Student: The target is the iron-dependent repressor TroR from Archaeoglobales: MFAVRTKFVTKTEVVLRTVYTALEKGLAVIGPTQVAEELGVSKSTAQKMLNELSKAGYGVYVPKKGLVLNERGKMEARAAVRMHRLIECLLADLGVEDFCKEAEKIGMVAGSSLVDALEARYGDREFCPCGKRIPEVKK

The starting nanobody, numbered sequentially along its chain, is: EVQLVESGGGLVQAGGSLRLSCVASGITIENNLLAWYRQPPGNERDWVATIVRSTLLYADSVKGRFTVSRDNAKNTLYLQMNSLEPEDTATYYCWDYRSEIWGQGTLVTVSS

This is the structural model for those sequences.
């Protein structure tokens, strides 16, 4: 029973991270134009991604405005961002110059044993190499 | 062991320029990821810029106005700040990613 979970982890995580970045910039509602620009995809593809988040229970899509995350959506988005920024820490330690782009690729396929190791090694860091805070997650 | 010493801060009029320096000892800046942060009065520390080898990254709020550079012979990191705005008023810190060491900071005040 692993195939369905793999798709959720890769696609949902990327979109949630993008939405969280918009929240960090102070946007309360995240529209398809902004997601399209951030991910380099078409506006129609971005709208499908946002609708899928709404269907999955992470928020409500408001017509003509965009997605508003609920509390679960904010929590999952924060966890996705934390993962990305912890991976950046590892890559920076290894001397990978393009750590942000490479962290995105790794985050799409990261399993629980890698996640646990990242948390053990880097979980107490305040800042990632990208300069942004590593968000706390509630457990 | 690792020490970072910032200098070059001061009072400047809006629209003016300043160049900050961060002299490092105990590390070699050429091989390390280094960053500038700033802490506005009463606020949290904010990222400004990162340098790692040939890659330069900037916060959106300073892009086009600030430039990071280094002088490997002097083991010194620079922040050239142009077109300064009152919102740039902060204590500026140099940070070494590997050691997690901060400098003591240098105060920049931009008056209107």
């Amino acid at each position: 029973m692993f195939a369905v979970r793999t798709k959720f982890v890769t696609k949902t995580e990327v979109v949630l991270r993008t939405v969280y970045t918009a929240l960090e910039k102070g946007l309360a509602v995240i529209g398809p134009t902004q997601v399209a620009e951030e991910l380099g995809v078409s506006k129609s593809t971005a709208q499908k991604m946002l609708n899928e988040l709404s269907k999955a229970g992470y928020g409500v899509y408001v017509p003509k405005k965009g997605l508003v995350l609920n509390e679960r959506g904010k929590m999952e988005a924060r966890a996705a961002v934390r993962m990305h920024r912890l991976i950046e820490c590892l890559l920076a330690d290894l001397g990978v110059e393009d750590f942000c782009k490479e962290a995105e690729k790794i985050g799409m396929v990261a399993g629980s044993s890698l996640v646990d190791a990242l948390e053990a090694r880097y979980g107490d860091r305040e800042f990632c190499p990208c300069g942004k805070r590593i968000p706390e997650v509630k457990k | 062991e690792v020490q970072l010493v910032e200098s070059g801060g001061g009072l400047v009029q809006a629209g003016g320029s300043l160049r900050l320096s961060c002299v490092a000892s105990g590390i070699t800046i050429e091989n390390n990821l280094l960053a500038w942060y700033r802490q506005p009065p009463g606020n949290e520390r904010d990222w400004v810029a990162t340098i790692v080898r040939s890659t330069l990254l900037y916060a959106d709020s300073v892009k086009g106005r600030f430039t990071v550079s280094r002088d490997n012979a002097k083991n010194t990191l620079y922040l050239q700040m142009n077109s300064l705005e009152p919102e740039d008023t902060a204590t500026y810190y140099c940070w070494d990613y590997r050691s997690e060491i901060w400098g003591q900071g240098t105060l920049v005040t931009v008056s209107s």

How does it sit?

Tutor: Its CDR3 residue Y97 rests among target C89, A92, D93, R125 and P129. CDR2 meets target loop residue E97, while framework residues reach target F127, G131 and R133. All structures and binding outcomes here are computed, not measured.

Student: Binder T55 hydrogen-bonds to target E97, L57 grazes target F99, and R98 grazes target D93 and R125. Would T55I+L57F+R98G be a predicted gain or loss?

Tutor: A large predicted loss, with no reliable pose. Isoleucine lacks threonine's hydroxyl and glycine may loosen CDR3, but their effects can't be separated.

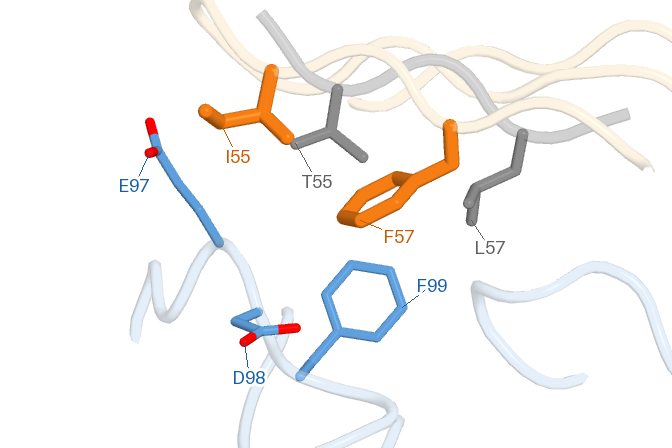
T55I and L57F near target E97, D98 and F99, with old side chains gray, new ones orange and target residues blue. In every panel, a dashed line is a polar contact in that particular model; only those that persist from model to model count as bonds in the text.

Student: Binder T50 brushes target P129, and R98 brushes target D93 and R125. Would the T50E+R98W variant bind better or worse in the model?

Tutor: Far worse, and its placement is uncertain. A charge beside proline or a bulky ring replacing arginine could be responsible.

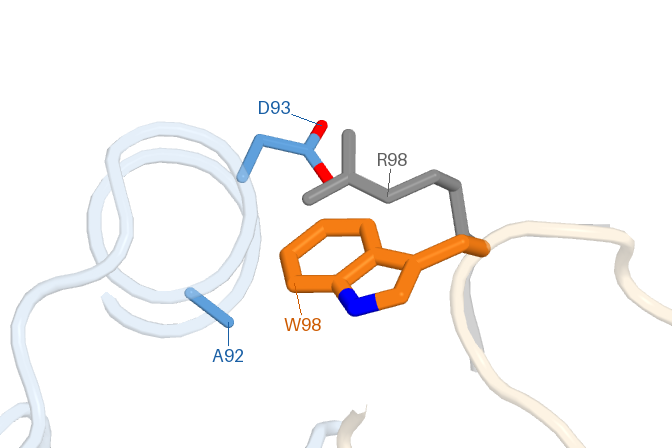
R98W, laid onto the earlier design's pose, near target A92 and D93.

Student: Binder L33 lies against target P129, V52 skims target E97 and F99, and T55 bonds to target E97. True or false: L33R+V52F+T55S would boost predicted affinity.

Tutor: False; it stays about level. R33 still meets target P129, but F52 and S55 make no steady contact. Binder S54 loses its bond to target E97, and Y97 its contact with target D93. The contacts don't explain the tie.

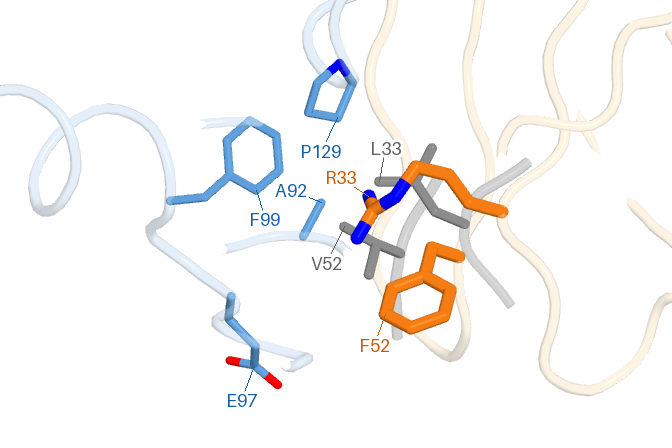
L33R and V52F near target A92, E97, F99 and P129.

Student: Binder V52 skims target E97 and F99, while Y97 sits among its five target neighbours, bonding to C89's backbone. Could V52I+Y97V boost predicted binding?

Tutor: No, it likely reduces binding sharply, and no dependable pose emerges. Valine is probably too short to replace the ring.

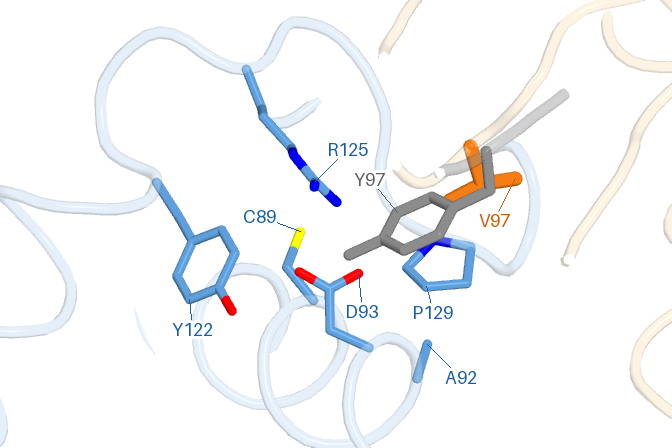
Y97V among target C89, A92, D93, Y122, R125 and P129.

Student: Binder S54 hydrogen-bonds to target E97, and Y97 occupies that same pocket. Would S54E+Y97E be a step backward?

Tutor: Yes, predicted binding worsens greatly, leaving the pose unresolved. The new carboxylates would face acidic target E97 and D93, so repulsion is plausible.

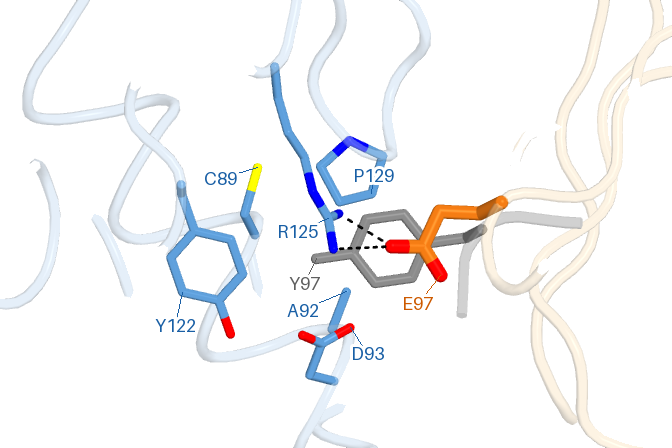
Y97E among target C89, A92, D93, Y122, R125 and P129.

Student: I need a binder predicted to at least match the best design so far. Binder V52 and L57 graze target F99, V52 also target E97, and R98 target D93 and R125. Does V52I+L57V+R98S clear that bar?

Tutor: No, it is predicted to fall short, with no trustworthy pose. Shortening positions 57 and 98 may remove useful reach.

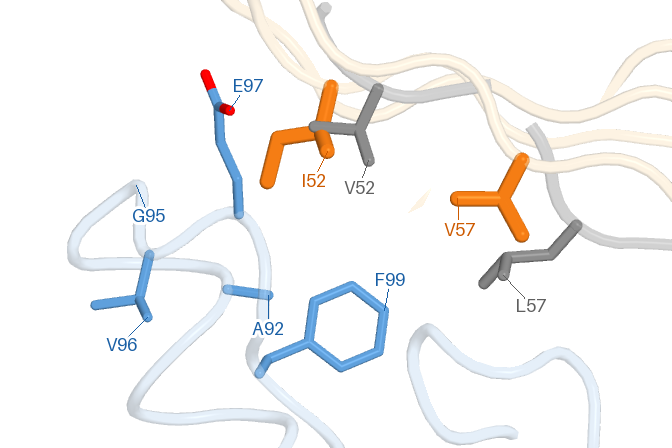
V52I and L57V near target A92, G95, V96, E97 and F99.

Student: Binder L57 just reaches target F99, and Y97 bonds to target C89's backbone within its pocket. Is L57M+Y97F a gain or a loss?

Tutor: A predicted gain, making this the best design so far. M57 settles against target F99, F97 keeps all five neighbours without the C89 bond, and R98 gains a salt bridge to target D93. The ring apparently matters more than its hydroxyl, though either edit could supply the gain.

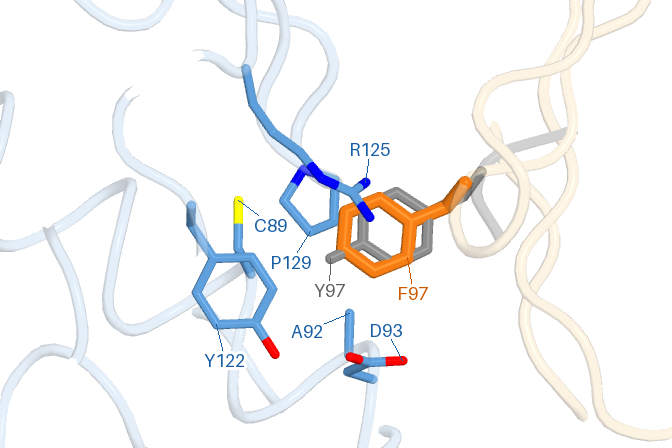
Y97F among target C89, A92, D93, Y122, R125 and P129.

Student: In this new design, binder T55 bonds to target E97 through backbone and side chain, and W95 brushes target F127. Would T55L+W95M bind better or worse?

Tutor: Far worse, the model predicts. L55 touches target E97 but keeps only the backbone bond, and M95 has no steady partner. Contacts appear around target C128 to C130, but binder F97 and R98 let go of target D93, and R53 loses its bond to target G95. That looks like a poor exchange.

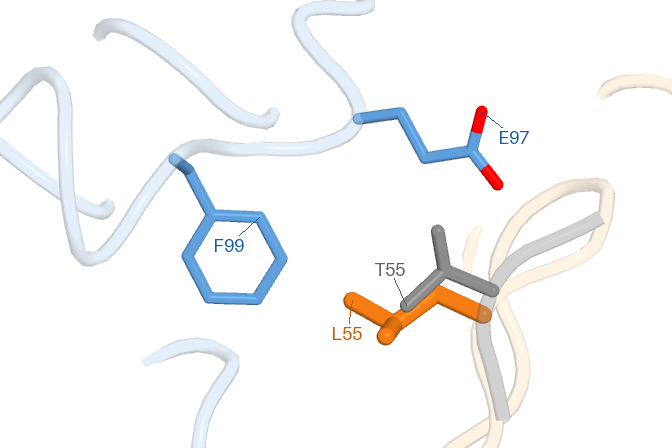
T55L near target E97 and F99.

Student: Binder T50 grazes target P129, S54 bonds to target E97, and F97 fills the pocket. True or false: T50W+S54H+F97Q would raise predicted affinity.

Tutor: False; it drops steeply, and the model can't place the binder reliably. Polar glutamine may replace the ring poorly, and the other edits could crowd the interface.

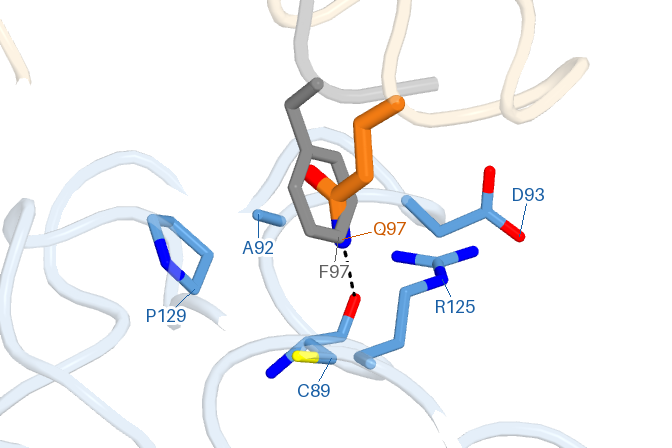
F97Q among target C89, A92, D93, R125 and P129.

Student: Binder V52 skims target E97 and F99, T55 bonds to target E97, and M57 rests on target F99. Could V52I+T55S+M57I boost binding?

Tutor: No, predicted binding stays about level, so the best design so far stands. I52 contacts target G95, E97 and F99, S55 keeps both bonds, and I57 holds target F99, though L33 loses it. These swaps probably preserve the chemistry that matters.

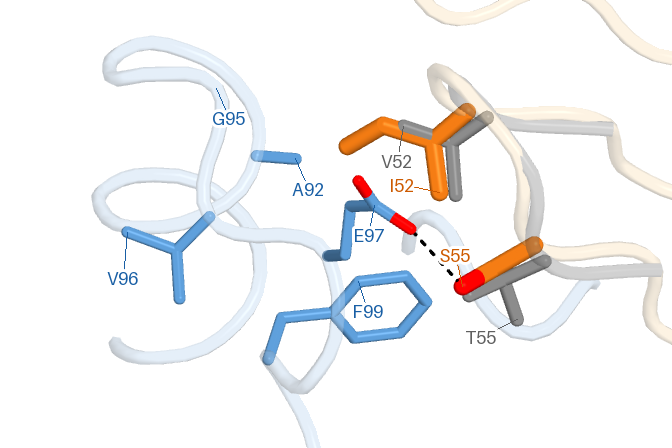
V52I and T55S near target A92, G95, V96, E97 and F99.

Student: Binder F97 fills the pocket, and R98 bonds to target D93 and R125. Would F97P+R98K be a step backward?

Tutor: Yes, a large predicted one, without a settled pose. Lysine keeps the charge, but proline removes the aromatic ring and a backbone hydrogen-bond donor, and may distort CDR3.

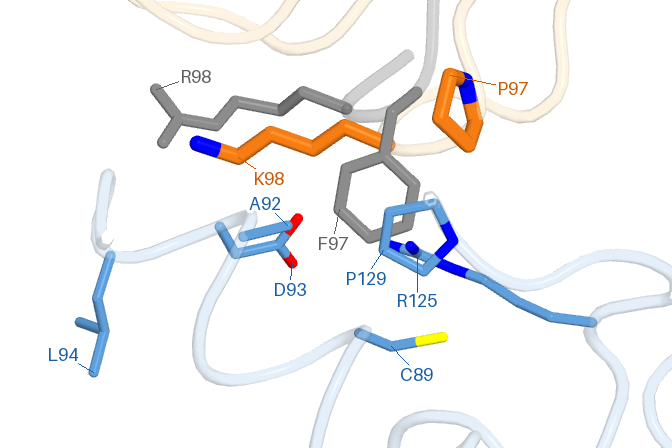
F97P and R98K near target C89, A92, D93, L94, R125 and P129.

Student: Binder F97 and E100 both touch target R125, E100 through a salt bridge. Does F97Q+E100W at least match the best design so far?

Tutor: No, it is predicted to fall far short, with its pose in doubt. Both variants containing F97Q fare badly, which casts suspicion on that edit without isolating it.

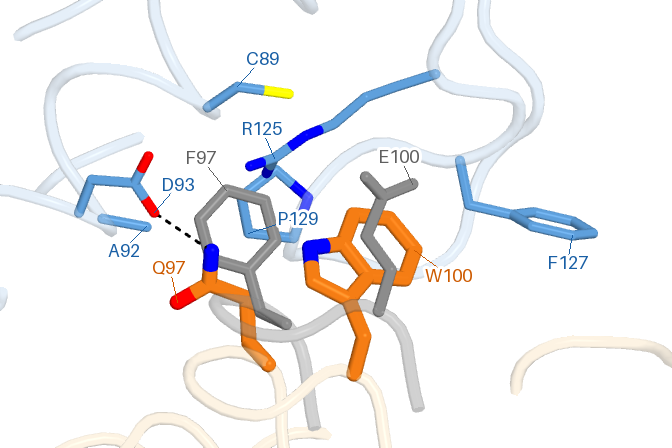
F97Q and E100W near target C89, A92, D93, R125, F127 and P129.

Student: Binder T55 bonds to target E97, and W95 brushes target F127. Is T55Y+W95V a gain or a loss?

Tutor: A large predicted loss, with no clear placement. As with T55L+W95M, both a small hydroxyl side chain and the tryptophan go, and either may matter.

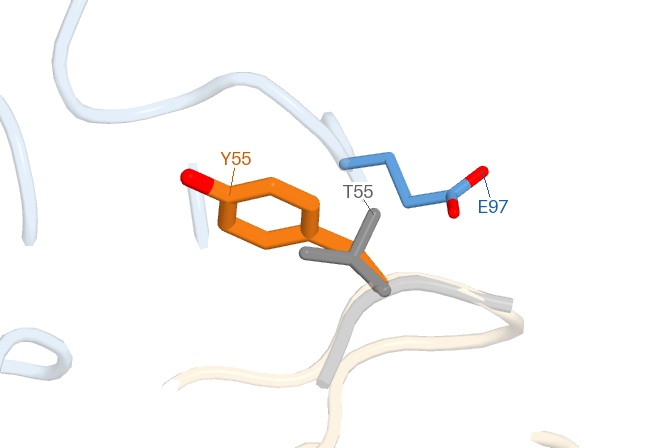
T55Y, laid onto the earlier design's pose, beside target E97.

Student: Binder L33 touches target F99 and P129, R53 touches target G95 and E97, and F97 fills the pocket. Would L33I+R53D+F97Y bind better or worse?

Tutor: Far worse in the prediction, and the pose is unreliable. The starting design accommodates tyrosine, so a likelier cause is aspartate repelling target E97, perhaps along with L33I.

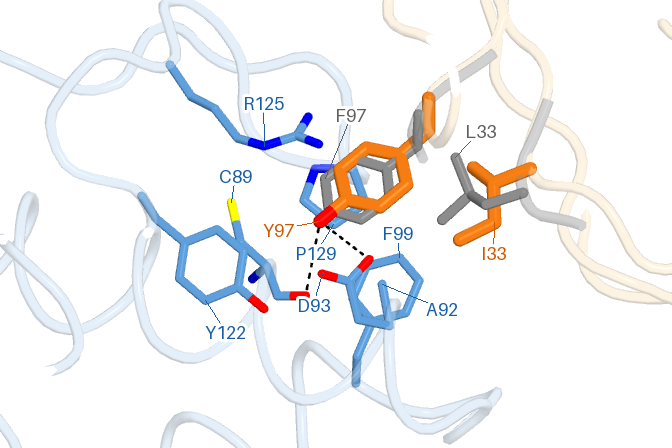
F97Y and L33I near target C89, A92, D93, F99, Y122, R125 and P129.

Student: Binder V52 skims target E97 and F99, R53 bonds to target G95's backbone, and E100 pairs with target R125. True or false: V52F+R53K+E100Q would boost predicted affinity.

Tutor: True, it goes up, and this becomes the best design so far. F52 spreads over target A92, G95, V96, E97 and F99. K53 keeps the backbone bond, Q100 touches target R125 without the salt bridge, and Y37 gains a bond to target G131. The broader packing plausibly helps, but F52 makes no steady contact in L33R+V52F+T55S, so context seems to matter.

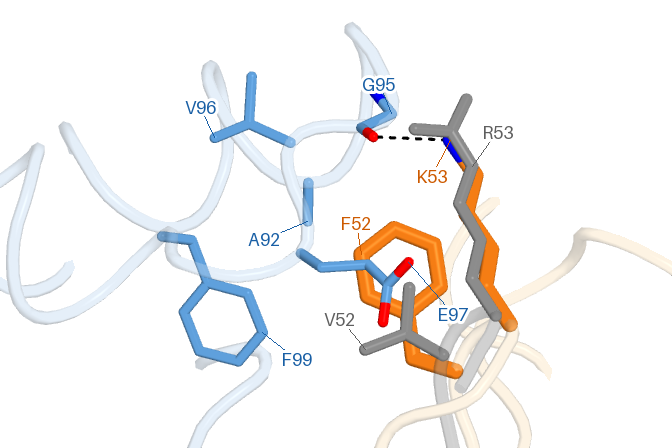
V52F and R53K near target A92, G95, V96, E97 and F99.

Student: Building on that, binder L33 touches target F99 and P129, and S54 bonds to target E97. Could L33D+S54A boost binding?

Tutor: No, predicted binding falls sharply, with no credible pose. An acid beside nonpolar residues and a missing hydroxyl are both plausible costs.

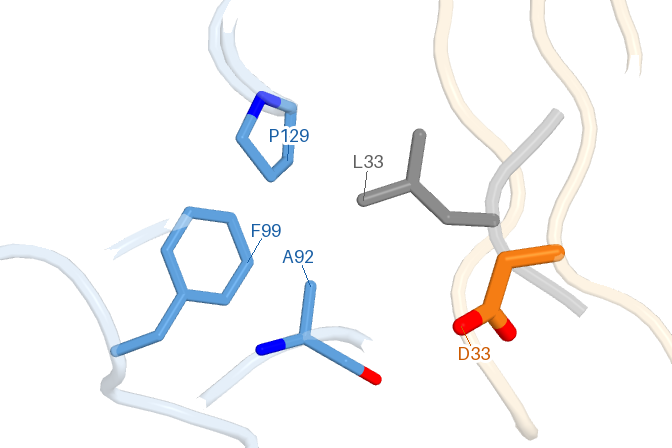
L33D near target A92, F99 and P129.

Student: Binder K53 bonds to target G95, S54 to target E97, and F97 fills the pocket. Would K53H+S54G+F97S be a step backward?

Tutor: Yes, predicted binding worsens greatly, and the placement is uncertain. Serine probably leaves the pocket underfilled, while CDR2 gives up a hydroxyl and most of a positive charge.

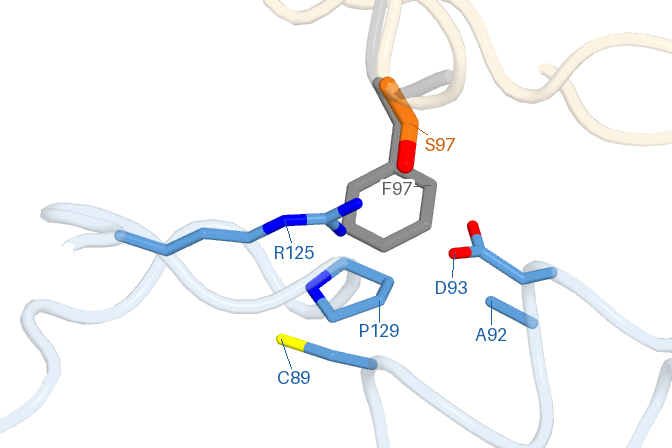
F97S among target C89, A92, D93, R125 and P129.

Student: Binder L33 touches target F99 and P129, and F52 covers the patch around target V96. Does L33F+F52H at least match the best design so far?

Tutor: No, it falls far short in the model. F33 adds target A92, but H52 only grazes target G95 and E97. Binder K53 loses its bond to target G95, and the framework loosens from target R133. Histidine may be too polar here, or F33 may crowd it.

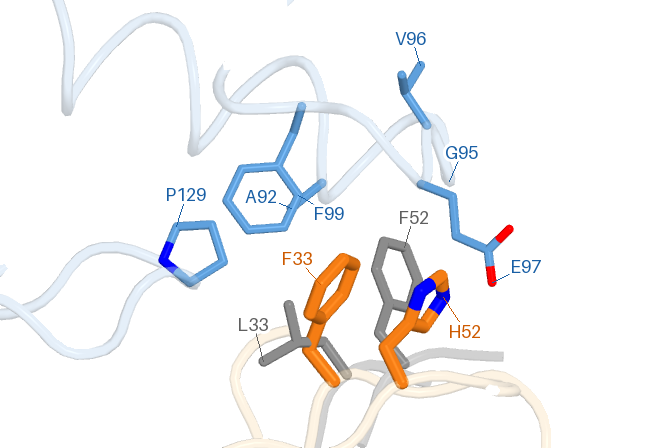
F52H and L33F near target A92, G95, V96, E97, F99 and P129.

Student: Which design is best overall?

Tutor: The one carrying V52F+R53K+L57M+Y97F+E100Q: EVQLVESGGGLVQAGGSLRLSCVASGITIENNLLAWYRQPPGNERDWVATIFKSTLMYADSVKGRFTVSRDNAKNTLYLQMNSLEPEDTATYYCWDFRSQIWGQGTLVTVSS

It is predicted to bind far better than the start, with moderate confidence in its interface.

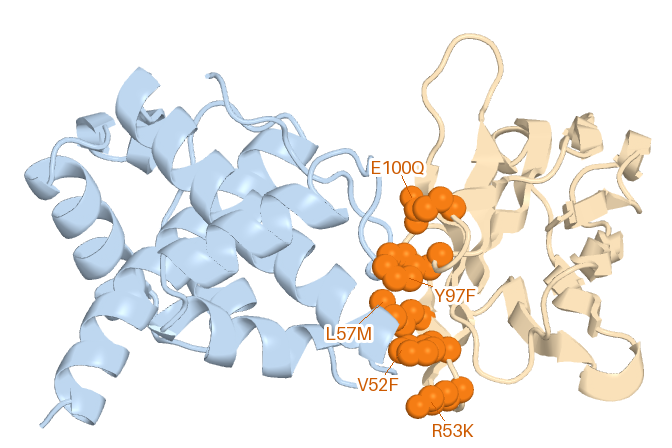
The final complex, with target pale blue, binder pale orange and side chains that differ from the start as orange spheres.

Student: So what does this target want?

Tutor: The predictions favor an aromatic ring at binder position 97, in the pocket around target A92 and P129. They favor nonpolar packing on target F99 from phenylalanine at 52, methionine or isoleucine at 57, and leucine at 33. Along target G95 to E97, they favor a basic residue at 53 and small hydroxyl side chains at 54 and 55. Binder R98 pairs with target D93, W95 meets target F127, and the framework holds target F127, G131 and R133.

They disfavor acids facing target D93 or E97, nonaromatic residues at binder 97, larger side chains at 55, and replacing W95 or R98. Since every variant combines edits, each preference remains an inference.